Reading a nanobody's interface with thioredoxin, one substitution at a time

The starting design is a nanobody that sits against helices and loops of a thioredoxin from the Terrabacteria group. It uses all three of its binding loops (CDR1, CDR2 and CDR3) and part of its framework. Every structure and binding outcome here is a computational estimate, and none has been measured.

Target sequence: MAIQYVDDESFKEQIKEGFVIVDFFSTTCVPCKAFSRILEELDAELPFINIVKVNTTDYPKLGKENRIFGVPTVQFYKDGEKKFEHVGVMEVEEIKEKITEFMY

Starting nanobody: QLQLVESGGGLVQPGGSLRLSCEASGSVSIIMAMAWYRQAPGKQRELVAYINSGGSTNYADSVKGRFTISRDNAKNTVYLQMNSLRPEDTAIYYCAASVTESGTIAFHWGKGTPVTVSS

Co-folded model of the target and the binder:
């Protein structure tokens, strides 16, 4: 319900306001598939959290501009400002803890 | 502990209306959002609608235009106004809340209220 895949223009619009979780992934990345399942679990419990997924294979400019050198990379944005970054898979409970730290 | 108590379910004819209520009570936690889920017999539980602390709402495609979620902050109560009900809306409806607790997020369910739409 709240997971959206974005292009160059919609990425900017989605992170502009509010709290947004961004997942940078690539199409051949096995740990990215595991992380996508984790994000689906999160979305099922917290559908009001906006999750944006950026396919760096399809949109390499977004990967370069955001200095993404490994996937998956998760970033939290609050009102257009990056507040948190983690390279690698995060488990759902770890994500929930980081949300409480940066969302308010 | 936060407790969620649903009410307002029942039997209604197709095309009819029901208003579900869910009152949140108990410990002082910050409520991030409240939601309605439903589970029909033999089906997986699905999100119907949510309303977050800022008042933003969202709806499943199957209920858009027919159902309205709202909140009375003074009563810590969320409502689901269900109009133009169809037999496919038959399910147990569950209230749910996401709250911040002890440095993480906890998710709470009500016991559910059954809704049957039948001739």
């Amino acid at each position: 319900m709240a997971i959206q895949y974005v292009d160059d223009e919609s990425f900017k619009e989605q992170i502009k306001e509010g709290f947004v979780i961004v997942d940078f992934f690539s199409t051949t990345c096995v740990p990215c598939k595991a992380f996508s399942r984790i994000l689906e679990e999160l979305d099922a419990e917290l559908p009001f959290i906006n999750i944006v997924k950026v396919n760096t294979t399809d949109y390499p400019k977004l990967g370069k501009e955001n200095r993404i050198f490994g996937v998956p990379t998760v970033q939290f944005y609050k009102d257009g400002e990056k507040k948190f970054e983690h390279v690698g898979v995060m488990e759902v409970e770890e994500i929930k803890e980081k949300i409480t730290e940066f969302m308010y | 502990q936060l407790q969620l108590v649903e009410s307002g379910g029942g039997l209604v004819q197709p095309g009819g209306s029901l208003r579900l209520s869910c009152e949140a009570s108990g410990s002082v936690s910050i409520i991030m959002a409240m939601a309605w889920y439903r589970q029909a017999p033999g089906k997986q539980r699905e999100l119907v609608a949510y309303i977050n602390s800022g008042g933003s709402t969202n709806y499943a495609d199957s209920v858009k235009g027919r159902f309205t979620i709202s909140r009375d902050n003074a009563k810590n109560t969320v409502y689901l106004q269900m109009n133009s009900l169809r037999p496919e809306d038959t399910a147990i409806y569950y209230c749910a809340a996401s709250v911040t607790e002890s440095g993480t997020i906890a998710f709470h369910w009500g016991k559910g209220t059954p809704v049957t739409v039948s001739s």

Residues are numbered sequentially along each chain, with no antibody numbering scheme. The binder's Met32, Ala33, Tyr50 and Ser98 gather around target Phe48, while its Leu47 and Tyr50 meet target Pro47. In CDR3, Ile105 lies against target Leu46, Lys96, Ile99 and Thr100, and the backbone of Gly103 forms a hydrogen bond to that threonine. Each step makes one substitution in the current lead, the best design so far, and is judged against it.

Problem: What does I30R do, placing a long, charged side chain in CDR1?

Solution: I30R is predicted to be damaging. Binder Ile30 has no consistent contact with the target here, and the arginine variant cannot be placed reliably, so contacts do not explain the loss. The starting design remains the current lead.

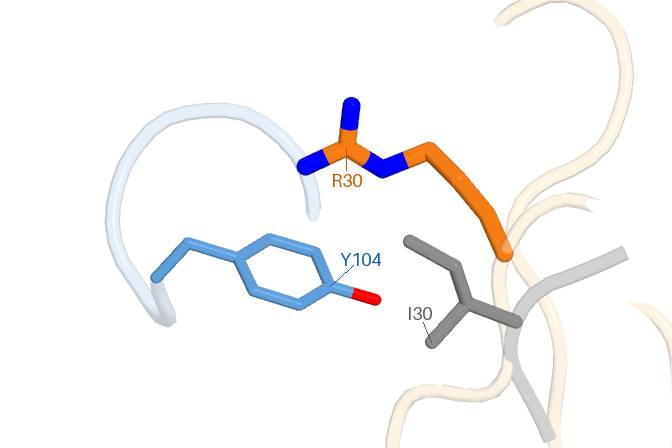
I30R beside target Tyr104, with the old side chain in gray, the new one in orange and the target's residues in blue. Only one of the repeated predictions is pictured each time, with dashes for its possible hydrogen bonds; the text counts only contacts that most of the models share.

Problem: How does T104W fare, bringing a large aromatic group into CDR3?

Solution: Predicted affinity falls with T104W, and threonine stays. Binder Thr104 only grazes target Glu93, Lys96, Glu97 and Thr100. Tryptophan may suit this polar edge poorly, but the variant's pose is too uncertain to confirm that.

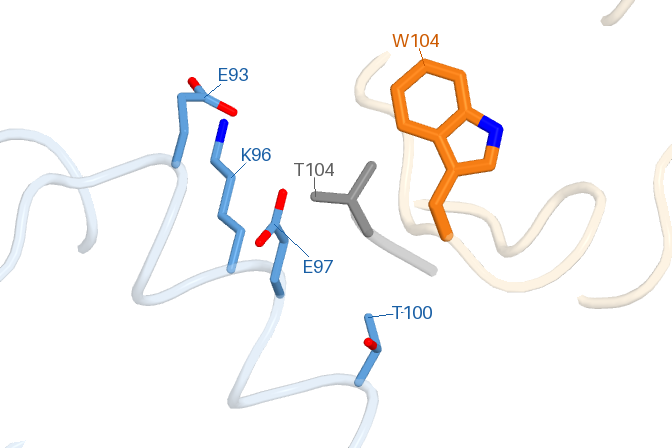
T104W laid onto the earlier design's pose, with target Glu93, Lys96, Glu97 and Thr100.

Problem: What follows from S98F, which trades a small polar side chain in CDR3 for a nonpolar ring?

Solution: Predicted affinity rises sharply, and S98F is carried forward. Binder Ser98 hydrogen-bonds to the backbone of target Glu45 and touches Phe48. Phenylalanine gives up that bond but spreads across target Leu46, Pro47 and Phe48. Covering this hydrophobic patch probably repays the loss, since an exposed backbone group can bond to water instead.

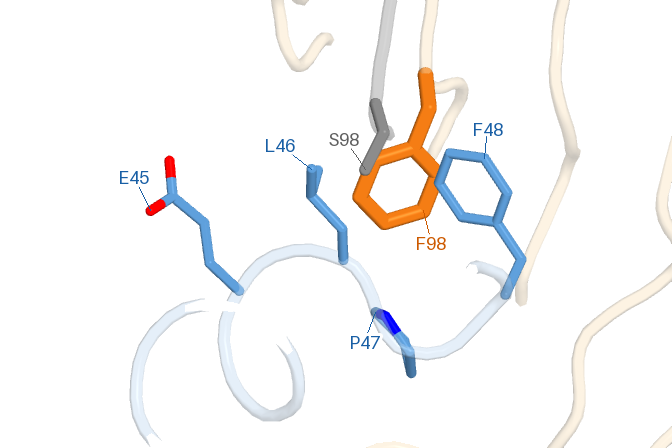
S98F with target Glu45, Leu46, Pro47 and Phe48.

Problem: Does M32L, an exchange of hydrophobic residues in CDR1, change the prediction?

Solution: M32L is predicted to be tolerated, with no clear gain, so methionine stays. Binder Met32 rests against target Phe48, Met103 and Tyr104. The shorter leucine loses Met103 but keeps both aromatic partners, suggesting that the Met103 contact is dispensable.

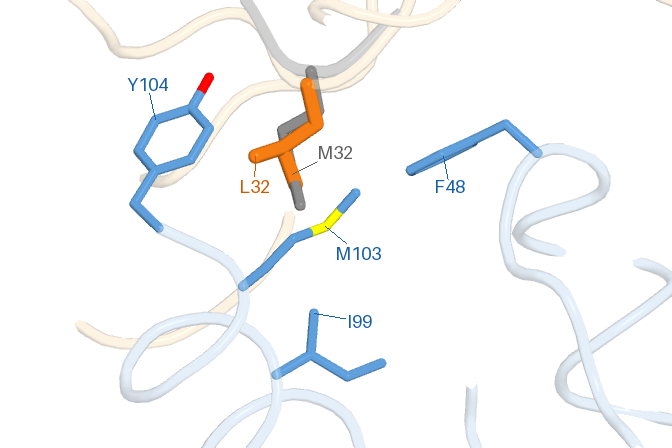
M32L with target Phe48, Ile99, Met103 and Tyr104.

Problem: What happens when F98K puts a flexible, positive side chain in CDR3?

Solution: F98K is predicted to be severely damaging and is dropped. It removes the ring covering target Leu46, Pro47 and Phe48, and no dependable pose emerges for the variant. A charge is costly to bury against nonpolar surface, which may be the reason.

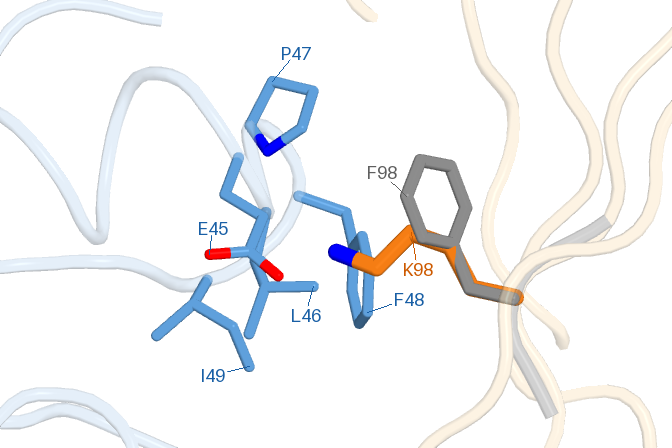
F98K laid onto the earlier design's pose, with target Glu45, Leu46, Pro47, Phe48 and Ile49.

Problem: T104Y keeps a hydroxyl in CDR3 but mounts it on a ring. What is the effect?

Solution: T104Y lowers predicted affinity, leaving the current lead unchanged. Binder Thr104 brushes target Glu93, Lys96 and Thr100, whereas tyrosine brushes only Thr100. The added bulk buys no added packing.

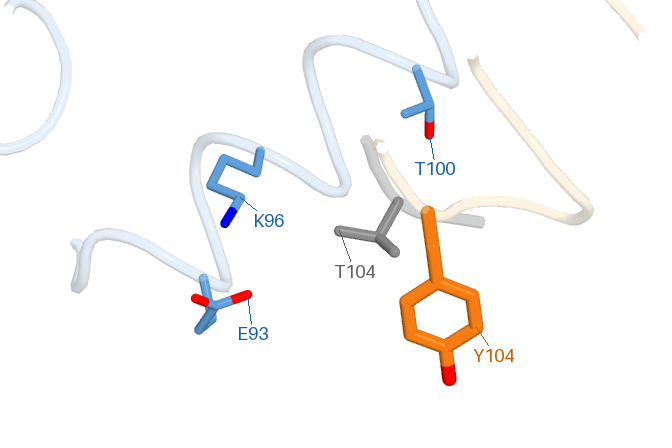
T104Y with target Glu93, Lys96 and Thr100.

Problem: How does the design respond to F107K, which swaps a ring for a positive charge late in CDR3?

Solution: F107K is predicted to be highly advantageous and joins S98F in the current lead. Binder Phe107 touches target Glu45 in the starting design but has no stable partner once Phe98 is present. Lysine makes only light contact with Glu45. Attraction between opposite charges may help, as may removing an unused hydrophobic ring, though so faint a contact does not fully explain the gain.

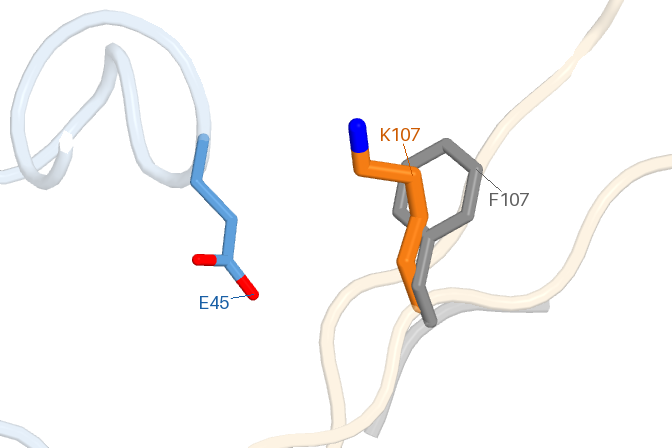
F107K with target Glu45.

Problem: With Phe98 and Lys107 now in the binder, what does I30R do in CDR1?

Solution: Predicted affinity falls, and I30R is set aside. Binder Ile30 now lies against target Tyr104, while arginine holds no lasting contact. Elsewhere, binder Thr104 gains a hydrogen bond to target Glu93, but the bond from binder Gly103 to target Thr100 disappears. The losses appear to outweigh the new bond.

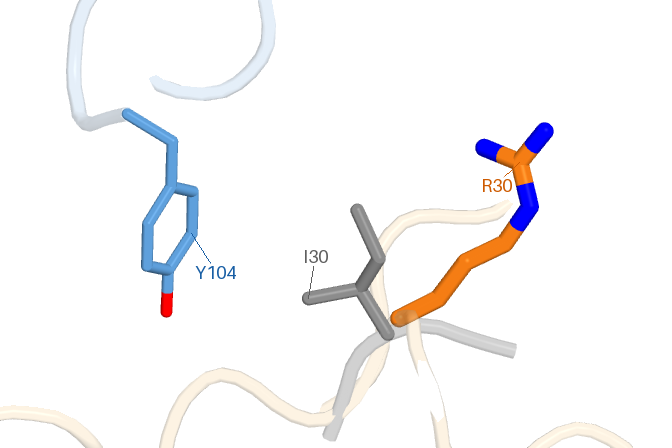
I30R with target Tyr104.

Problem: What comes of T100I, which makes a branched CDR3 side chain larger and nonpolar?

Solution: T100I raises predicted affinity and is kept alongside S98F and F107K. The binder's Thr100 scarcely reaches the target's Thr100, which happens to share its number. Isoleucine settles against both that residue and target Tyr104. It retains threonine's branching near the backbone, so it plausibly adds hydrophobic contact with little disturbance to the loop.

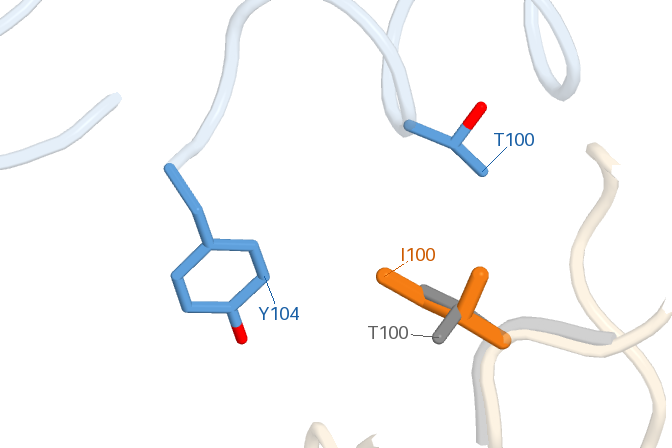
Binder substitution T100I with target Thr100 and Tyr104.

Problem: How does T104Y fare with Ile100 in the same binder loop?

Solution: T104Y is again predicted to be damaging and is not kept. Threonine skims target Lys96, Glu97 and Thr100, and tyrosine retains only the slight touch on Thr100. The repeated result suggests a preference that does not depend on the intervening substitutions.

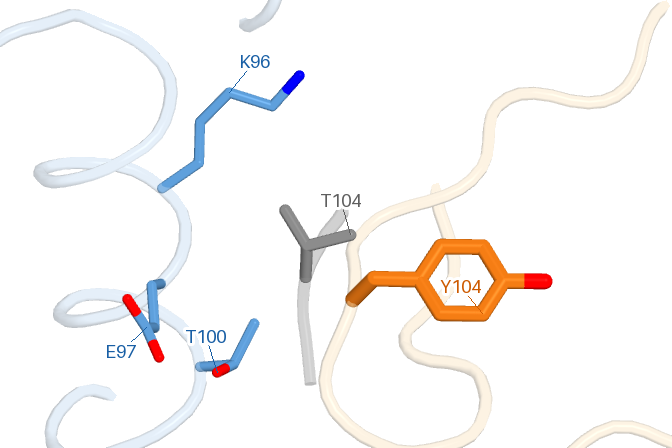
T104Y with target Lys96, Glu97 and Thr100.

Problem: What does I100Y do, replacing a branched CDR3 side chain with an aromatic one?

Solution: Predicted affinity falls steeply with I100Y, so isoleucine stays. Tyrosine keeps the contact with target Thr100 but loses target Tyr104. Binder Ile105 also parts from target Lys96, although binder Lys107 gains a hydrogen bond to the backbone of target Glu45. The long, flat side chain may fit poorly enough to shift the loop.

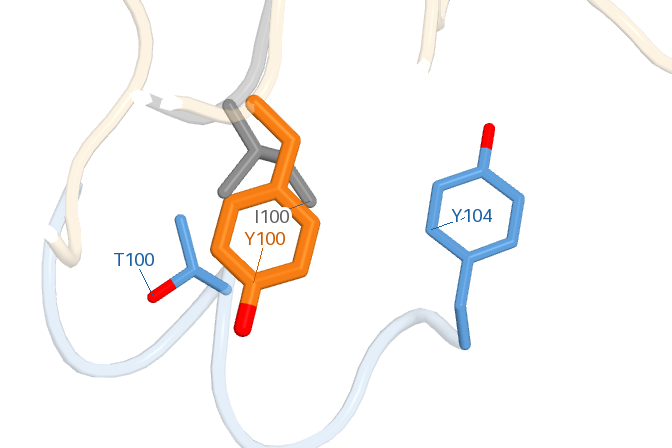
I100Y with target Thr100 and Tyr104.

Problem: What is the result of F98G, which removes a CDR3 side chain and frees the backbone?

Solution: F98G causes a large drop in predicted affinity and is discarded. Where phenylalanine covers target Leu46, Pro47 and Phe48, glycine just grazes Phe48. Binder Lys107 again gains a hydrogen bond to the backbone of target Glu45, apparently too little to compensate. Since glycine brings no charge, the ring's packing itself seems to matter.

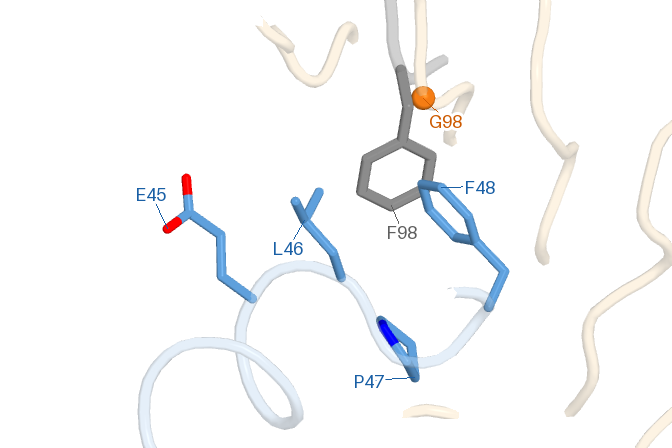
F98G with target Glu45, Leu46, Pro47 and Phe48.

Problem: Does trimming one carbon from CDR1 with I30V make a difference?

Solution: Predicted affinity is about level after I30V, and the current lead keeps isoleucine. Both side chains rest on target Tyr104. Taken with the arginine results, this suggests that a compact nonpolar residue suits the position, with some latitude in size.

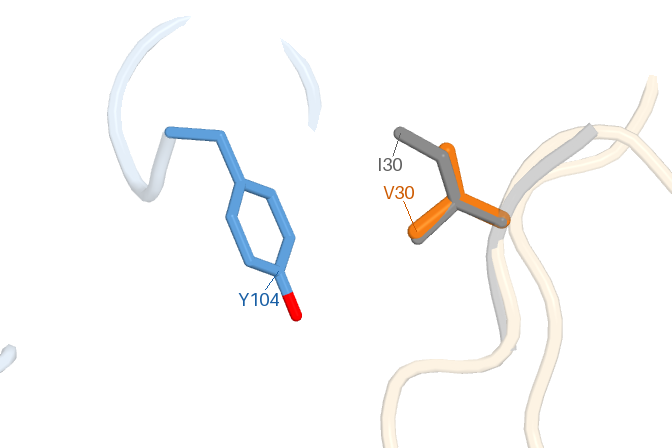
I30V with target Tyr104.

Problem: What about T104N, which exchanges one small polar CDR3 residue for another?

Solution: T104N is predicted to be damaging, so threonine remains. Its light contacts with target Lys96, Glu97 and Thr100 shrink to Thr100 alone with asparagine. Bulk cannot be the whole explanation at this position, because asparagine loses ground as tryptophan and tyrosine do. Threonine's branched shape may support the loop, though these faint contacts leave the cause open.

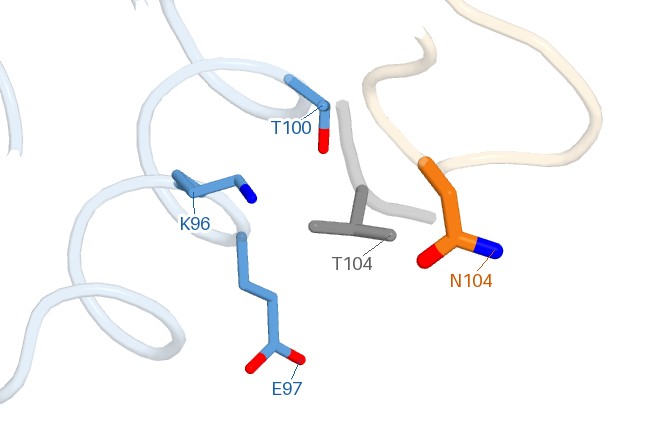
T104N with target Lys96, Glu97 and Thr100.

Problem: I105L moves a branch point in CDR3 while preserving size. How does it fare?

Solution: I105L is predicted to be strongly damaging and is not adopted. In the current lead, binder Ile105 nestles against target Leu46, Lys96 and Ile99. Leucine meets Lys96 and Thr100 instead, losing both hydrophobic partners. The site seems to select for shape as well as nonpolar character.

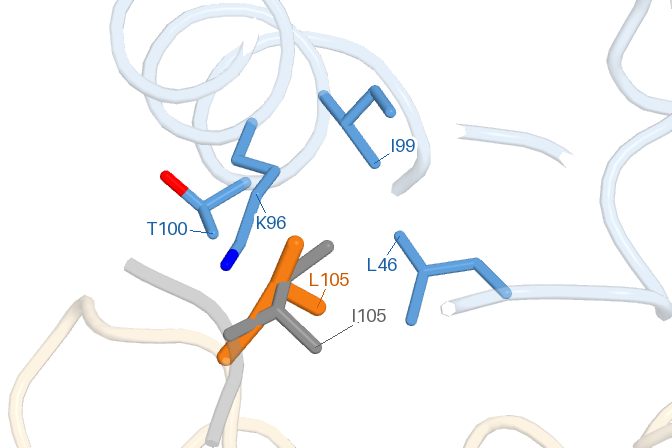
I105L with target Leu46, Lys96, Ile99 and Thr100.

Problem: What happens with F98R, which offers a flat, charged group in place of a CDR3 ring?

Solution: F98R sends predicted affinity far lower, and phenylalanine stays. The variant has no trustworthy pose to compare with the ring's packing against target Leu46, Pro47 and Phe48. Serine, lysine, glycine and arginine all trail phenylalanine, consistent with a need for substantial nonpolar surface here.

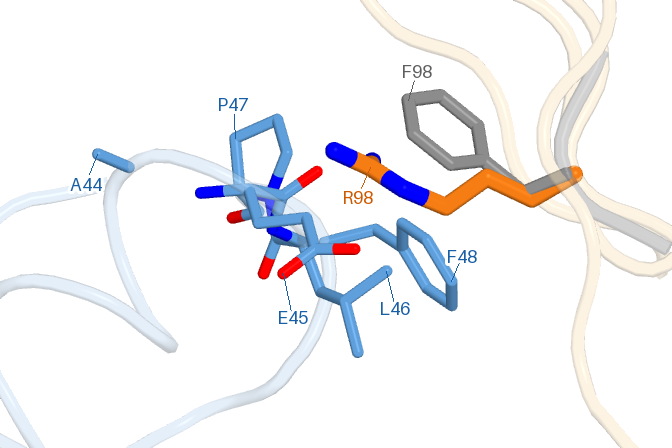
F98R laid onto the earlier design's pose, with target Ala44, Glu45, Leu46, Pro47 and Phe48.

The best design in this series carries S98F, T100I and F107K. Its predicted affinity is far above that of the start, and its interface is modelled with confidence.

Final nanobody: QLQLVESGGGLVQPGGSLRLSCEASGSVSIIMAMAWYRQAPGKQRELVAYINSGGSTNYADSVKGRFTISRDNAKNTVYLQMNSLRPEDTAIYYCAAFVIESGTIAKHWGKGTPVTVSS

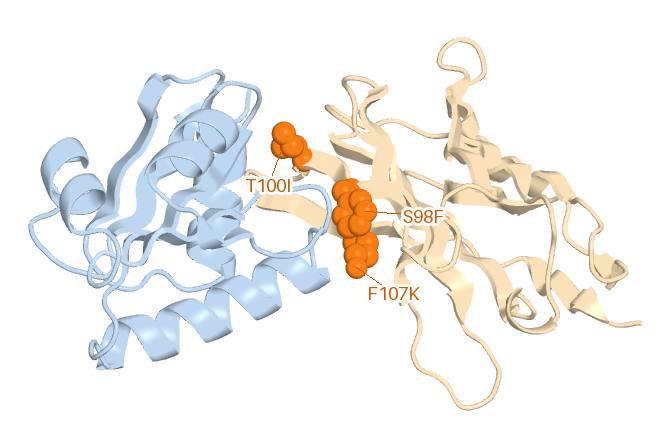
The whole final complex, with the target in pale blue, the binder in pale orange and the side chains from S98F, T100I and F107K as orange spheres.

For this target, the predictions favor closely fitted hydrophobic side chains in CDR3. Binder Phe98 covers target Leu46, Pro47 and Phe48, binder Ile100 meets target Thr100 and Tyr104, and binder Ile105 fits against target Leu46, Lys96 and Ile99. In CDR1, isoleucine or valine serves at position 30, and methionine or leucine at 32. Binder Ala33, Leu47 and Tyr50 complete the packing around target Pro47 and Phe48, and binder Gly103 supplies a backbone hydrogen bond, though none of these is varied here.

At the binder's polar margins, the predictions favor lysine over phenylalanine at 107, near target Glu45, and threonine at 104. They argue against positively charged or very small residues at 98, arginine at 30, tyrosine at 100, and tryptophan, tyrosine or asparagine at 104. At 105, they favor keeping isoleucine even over its close relative leucine.